The target is a DUF3219 family protein from Bacillales.

Target sequence: MKVKYKLNEKLIELTEKKNGDDYEFSITLLSKEQKKGLEKVREYFDNNKVLTDIHFYIHANNRYQIIVRNDYYNEFLIQLFKEQFLLELKWV

Starting binder: SDRELFLFIDDNGHHMLESNDEELANDFKDEMGELLAKEDQMSEPEMMDASIALTMKYSRRTAAQ

Every verdict on binding here, like every structure, comes from prediction rather than measurement.

## Candidate 1: L5H and L7E

Q: What happens when the binder's first strand takes L5H and L7E?

A: The model finds binding far less likely. In the starting design, L5 rests against target W91 and L7 against F81, L89 and W91, and both make backbone hydrogen bonds to the target's strand. The candidate cannot be placed reliably. Polar side chains probably suit this hydrophobic patch poorly, though the substitutions are not tested separately.

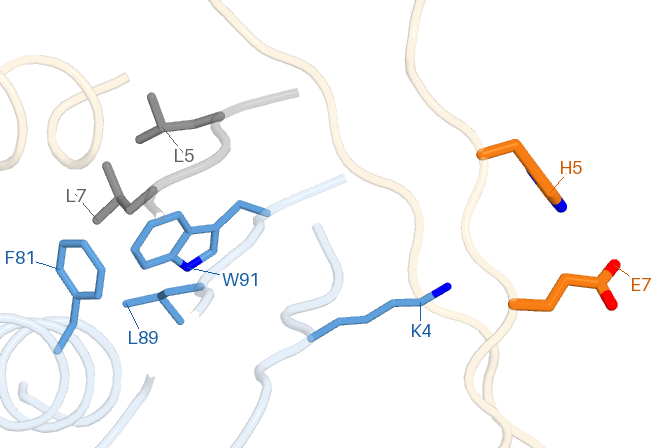
L5H and L7E laid onto the earlier pose, with old side chains gray, new ones orange, and target K4, F81, L89 and W91 blue. Here and below, any dashes link polar atoms that lie close in one sampled model; the discussion ignores those that don't recur across predictions.

## Candidate 2: E4I

Q: How does E4I, in the loop before that strand, fare?

A: It is far less likely to bind, by the model. Binder E4 lies against target K90 and V92 and forms a salt bridge with K90. With isoleucine, the binder's position is uncertain. Losing the negative charge that pairs with the lysine is a plausible cause.

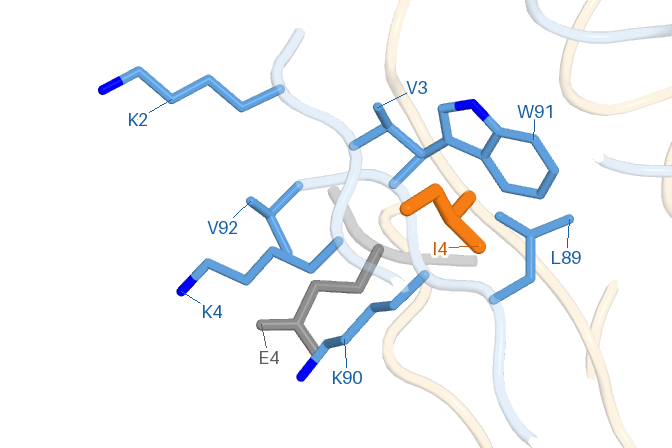
E4I laid onto the earlier pose, near target K90, W91 and V92.

## Candidate 3: L5I and H15E

Q: What comes of L5I in the first strand with H15E in the second?

A: Predicted binding becomes less likely, and no dependable pose emerges. Before the change, binder L5 contacts target W91, while H15 meets F81, K82 and Q84 and hydrogen-bonds to the backbone of F81 and K82. A charged glutamate cannot donate hydrogen bonds as histidine can, and isoleucine branches differently from leucine. Either could matter.

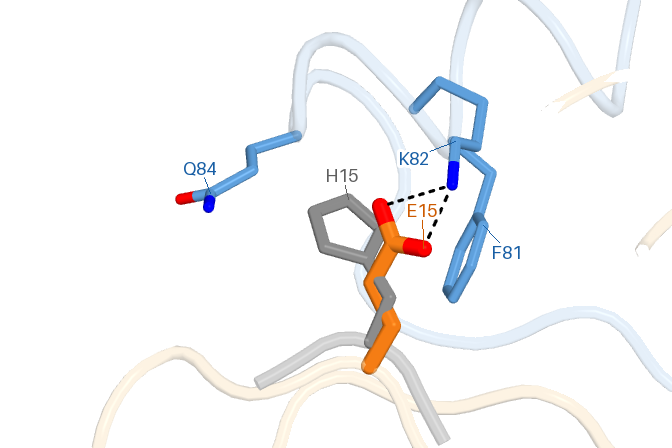
H15E beside target F81, K82 and Q84.

## Candidate 4: F6L and L7K

Q: Where do the neighbouring strand substitutions F6L and L7K lead?

A: To a design the model considers far less likely to bind. Binder F6 originally lies along target E88 and K90, and L7 sits among F81, L89 and W91. The new contacts cannot be trusted. Burying a lysine among hydrophobic residues is probably costly, and losing the F6 ring may contribute.

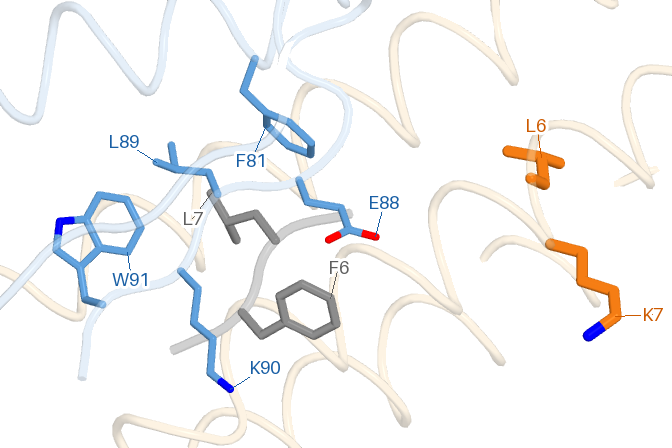
F6L and L7K laid onto the earlier pose, with target F81, E88, L89, K90 and W91.

## Candidate 5: I9A and A63T

Q: What about I9A in the first strand and A63T in the second helix?

A: The modelled chance of binding falls, and the pose becomes uncertain. Binder I9 originally contacts target F81 and L87, with a backbone hydrogen bond to L87, whereas A63 only grazes N74, I78 and W91. Alanine may leave empty space where isoleucine sat, although the threonine could also be responsible.

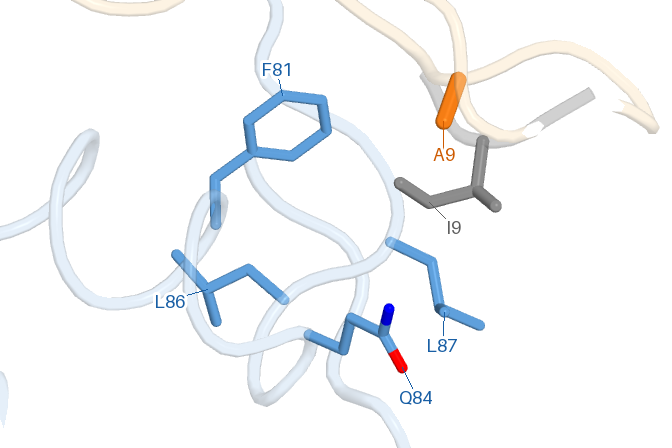
I9A near target F81, Q84, L86 and L87.

## Candidate 6: I52K and R60K

Q: How does the design respond to I52K and R60K in the second helix?

A: By the model, it is less likely to bind. Binder I52 leans on target K82, and R60 forms a salt bridge with E75; neither lysine can be placed with confidence. K52 might repel target K82, while K60 keeps its charge but has a shorter reach than arginine.

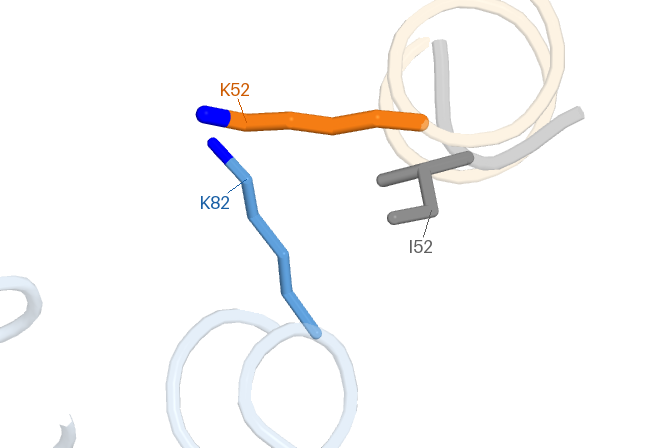
I52K laid onto the earlier pose, beside target K82.

## Candidate 7: L5R and L7Y

Q: What follows from L5R and L7Y in the first strand?

A: Binding is predicted to be far less likely. The binder's leucines cover target F81, L89 and W91, and their replacements yield no reliable complex. Arginine adds charge, and tyrosine adds bulk and a hydroxyl. Together with candidates 1 and 4, this suggests a patch suited to nonpolar side chains of leucine's size.

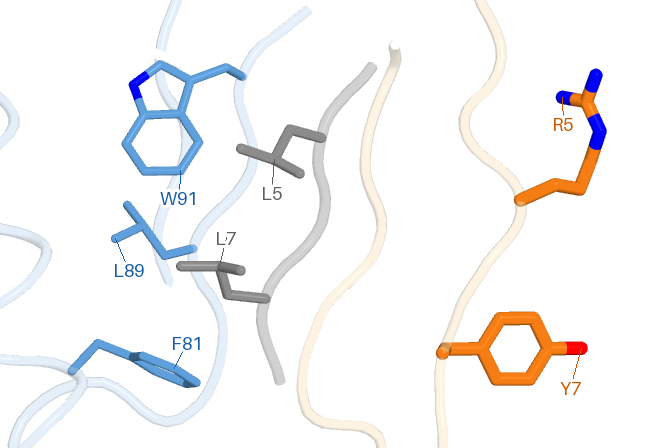
L5R and L7Y laid onto the earlier pose, with target F81, L89 and W91.

## Candidate 8: M48S and S59F

Q: What do M48S and S59F do in the second helix?

A: They make binding more likely in the model, and both enter the running best. Binder S59 only brushes target I78, but F59 settles against I78 and W91. Position 48 has no consistent contact before or after. The ring's added hydrophobic contact is a plausible explanation, but the pairing prevents assigning credit.

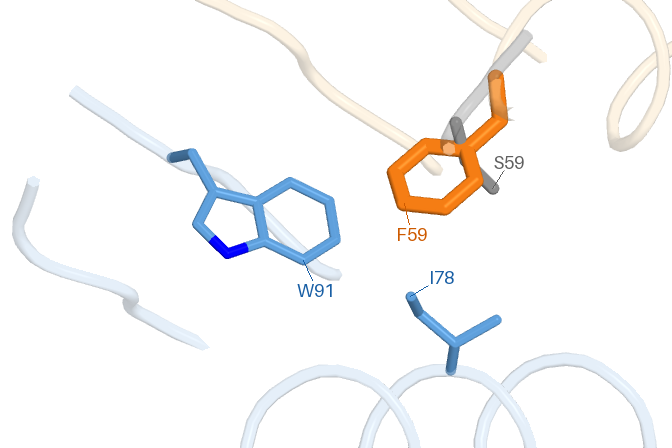
S59F beside target I78 and W91.

## Candidate 9: T62F

Q: What is the effect of T62F, near the end of that helix?

A: The candidate is far more likely to bind, by the model, and becomes the running best. Binder T62 has no lasting contact, whereas F62 rests on target M1, a natural nonpolar partner for an aromatic ring. Elsewhere, binder E4 regains its contact and salt bridge with K90, and D49 pairs with K82. Binder H15 loses its contact with Q84 and its hydrogen bond to F81. The gain may reflect both the new packing and these wider shifts.

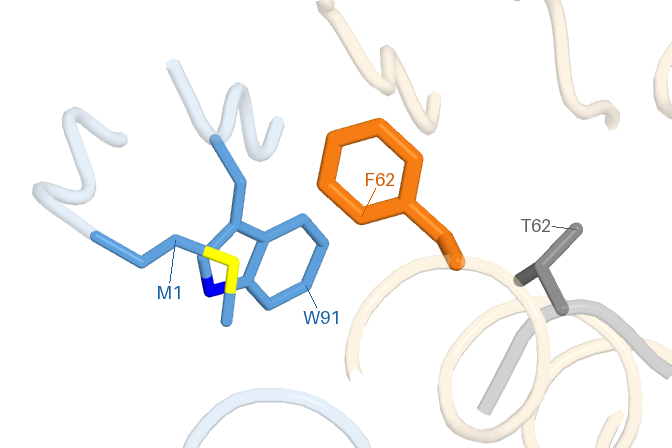
T62F with target M1 and W91.

## Candidate 10: M56R and F59K

Q: How do M56R and F59K, also in the second helix, turn out?

A: The predicted likelihood of binding drops steeply. Binder position 56 trades packing against target E75 and I78 for a salt bridge with E75. K59 still reaches I78 and W91 but lacks the contacts that F59 now makes with M1 and N74. Binder D49 parts from K82 and I52 from I78, while G13 and H15 gain hydrogen bonds. The new polar contacts apparently cannot replace the lost packing.

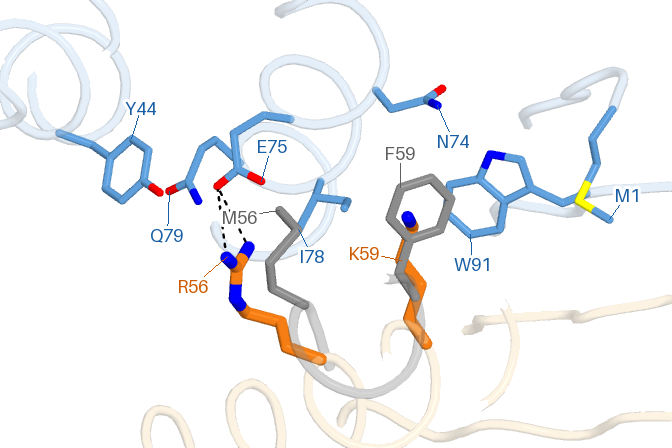
M56R and F59K among target residues including M1, N74, E75, I78 and W91.

## Candidate 11: D2K

Q: What does the charge reversal D2K do in the binder's opening loop?

A: It leaves the design far less likely to bind, according to the model. Neither side chain holds a steady contact with the target. Farther away, binder I52, M56 and F59 lose touch with target I78, E75 and M1 respectively, and H15 regains its hydrogen bond to F81. The local contacts do not explain so large a fall.

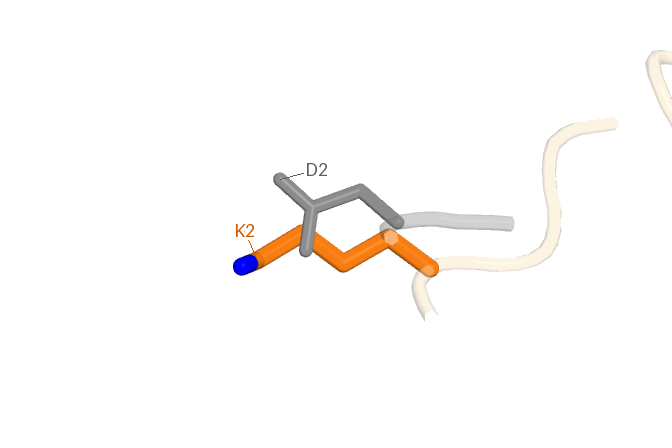
D2K, with no target residue close enough to draw.

## Candidate 12: F8N

Q: How does F8N in the first strand compare with the running best?

A: The model rates it less likely to bind. Both side chains only skim target F81, L87 and E88. Binder I9 loses its backbone hydrogen bond with L87, H15 its packing against K82, and I52 its contact with I78, while A63 gains contact with M1. Asparagine favors strands less than phenylalanine does, so the effect may run through the binder's own structure.

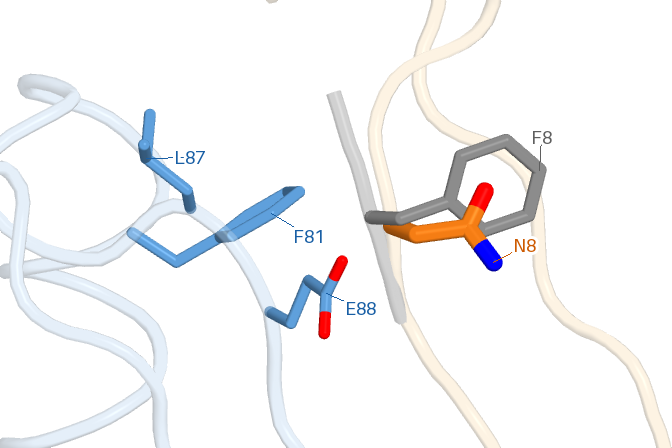
F8N near target F81, L87 and E88.

## Candidate 13: F6R and I52M

Q: What results from F6R in the first strand plus I52M in the second helix?

A: A lower predicted chance of binding. Binder R6 stays against target E88 and adds a salt bridge to it, but gives up F6's contact with K90. M52 keeps F81 and K82 but not I78. Binder D49, M56 and F59 also lose contacts, though G13 gains a hydrogen bond to target Q84. Reduced packing may outweigh the new charge pair, with each substitution's share unknown.

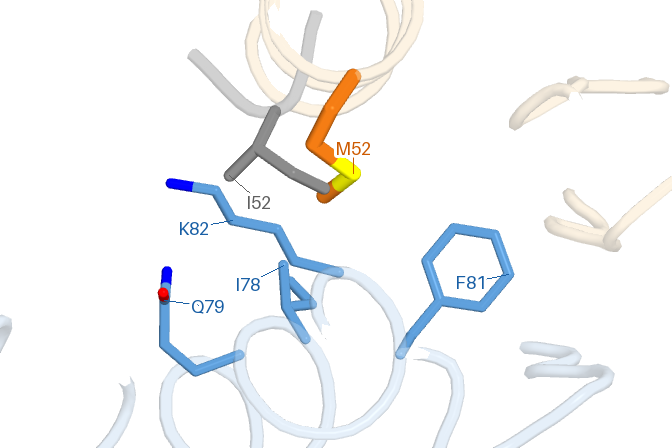
I52M with target I78, Q79, F81 and K82.

## Candidate 14: S48V and A63L

Q: What happens with S48V and A63L in the second helix?

A: Binding becomes far less likely in the model. Binder position 48 shifts from grazing target K82 to grazing Q84, and position 63 loses its faint touch on M1. Binder E4 and D49 lose their salt bridges with K90 and K82, while H15 and M56 gain contacts with F81. Neither larger side chain finds a snug fit, so the harm may be indirect.

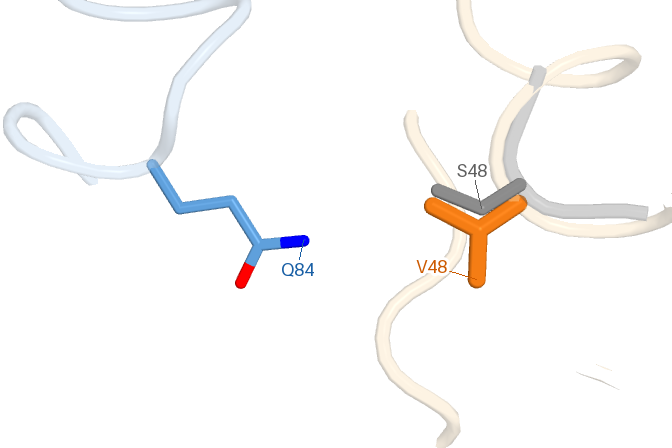
S48V near target Q84, with the old binder laid onto the new pose.

## Candidate 15: L5E

Q: What does L5E do on its own in the first strand?

A: The model judges this candidate far less likely to bind. Binder E5 keeps the backbone hydrogen bond with target W91 but loses leucine's packing against that residue. Binder D49 also separates from K82, and I52 from I78 and F81. Backbone pairing alone seems insufficient here: the tryptophan appears to need a nonpolar neighbour.

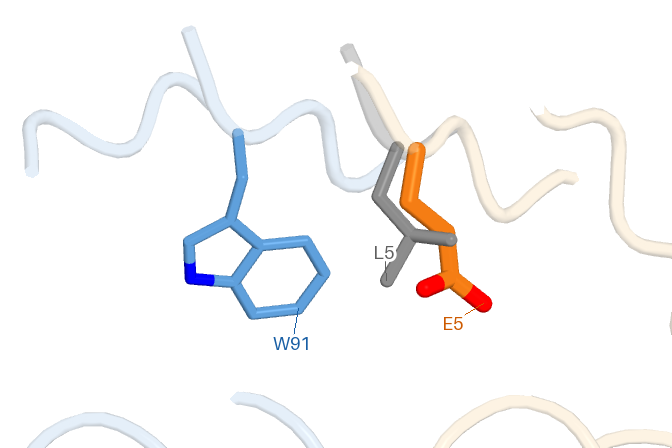
L5E beside target W91.

## Candidate 16: P45E and T55I

Q: Where do P45E and T55I, in the second helix, leave the design?

A: More likely to bind, by the model, so both join the running best. Binder position 45 makes no regular contact either way, and position 55 goes from none to lightly touching target F81. Binder H15 recovers its hydrogen bond to F81, while I9 loses its backbone bond with L87 and I52 its contact with I78. These contacts hardly explain the gain. Replacing proline and threonine may steady the helix.

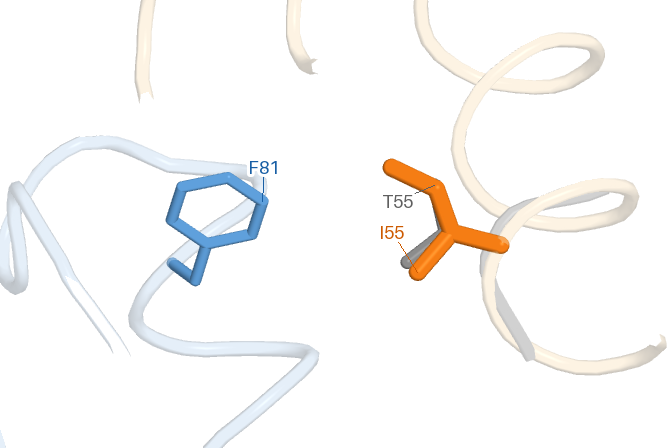
T55I near target F81.

## What the target wants

Candidate 16 is the best design overall. It carries P45E, M48S, T55I, S59F and T62F, has a confidently predicted interface, and is far more likely to bind than the start, by the model.

Final binder: SDRELFLFIDDNGHHMLESNDEELANDFKDEMGELLAKEDQMSEEEMSDASIALIMKYFRRFAAQ

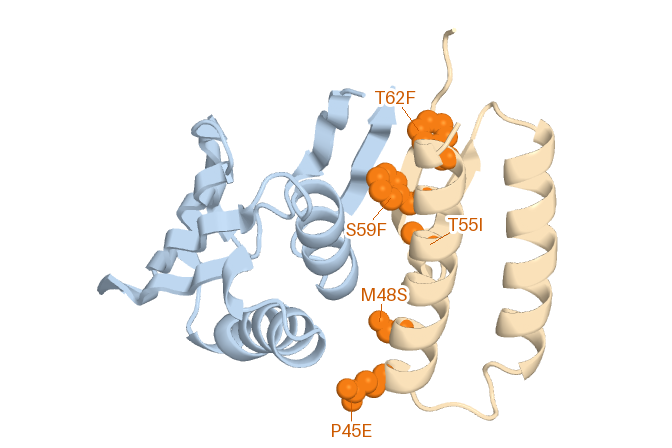
The final complex, with the target pale blue, the binder pale orange, and side chains that differ from the start as orange spheres.

The predictions favor a binder strand that pairs with the target's backbone at L89 and W91. Binder L5, L7 and I9 provide nonpolar cover for target F81, L87, L89 and W91, while F6 lies along E88 and K90. From the second strand, binder H15 hydrogen-bonds to the backbone of target F81 and K82.

They also favor a helix that extends this hydrophobic surface. Binder I52 meets target F81 and K82, M56 meets E75 and I78, and F59 spans M1, N74, I78 and W91. A phenylalanine at binder position 62, against target M1, has the clearest support because it is tested alone. Acidic side chains at binder positions 4 and 49 complement target K90 and K82, though only position 4 is tested directly.

The predictions disfavor charged or polar replacements at the binder's hydrophobic positions, even where a new salt bridge forms, although much of that evidence comes from paired substitutions. They also disfavor D2K, F8N and the combination of S48V with A63L, so a position with little target contact is not necessarily free to change.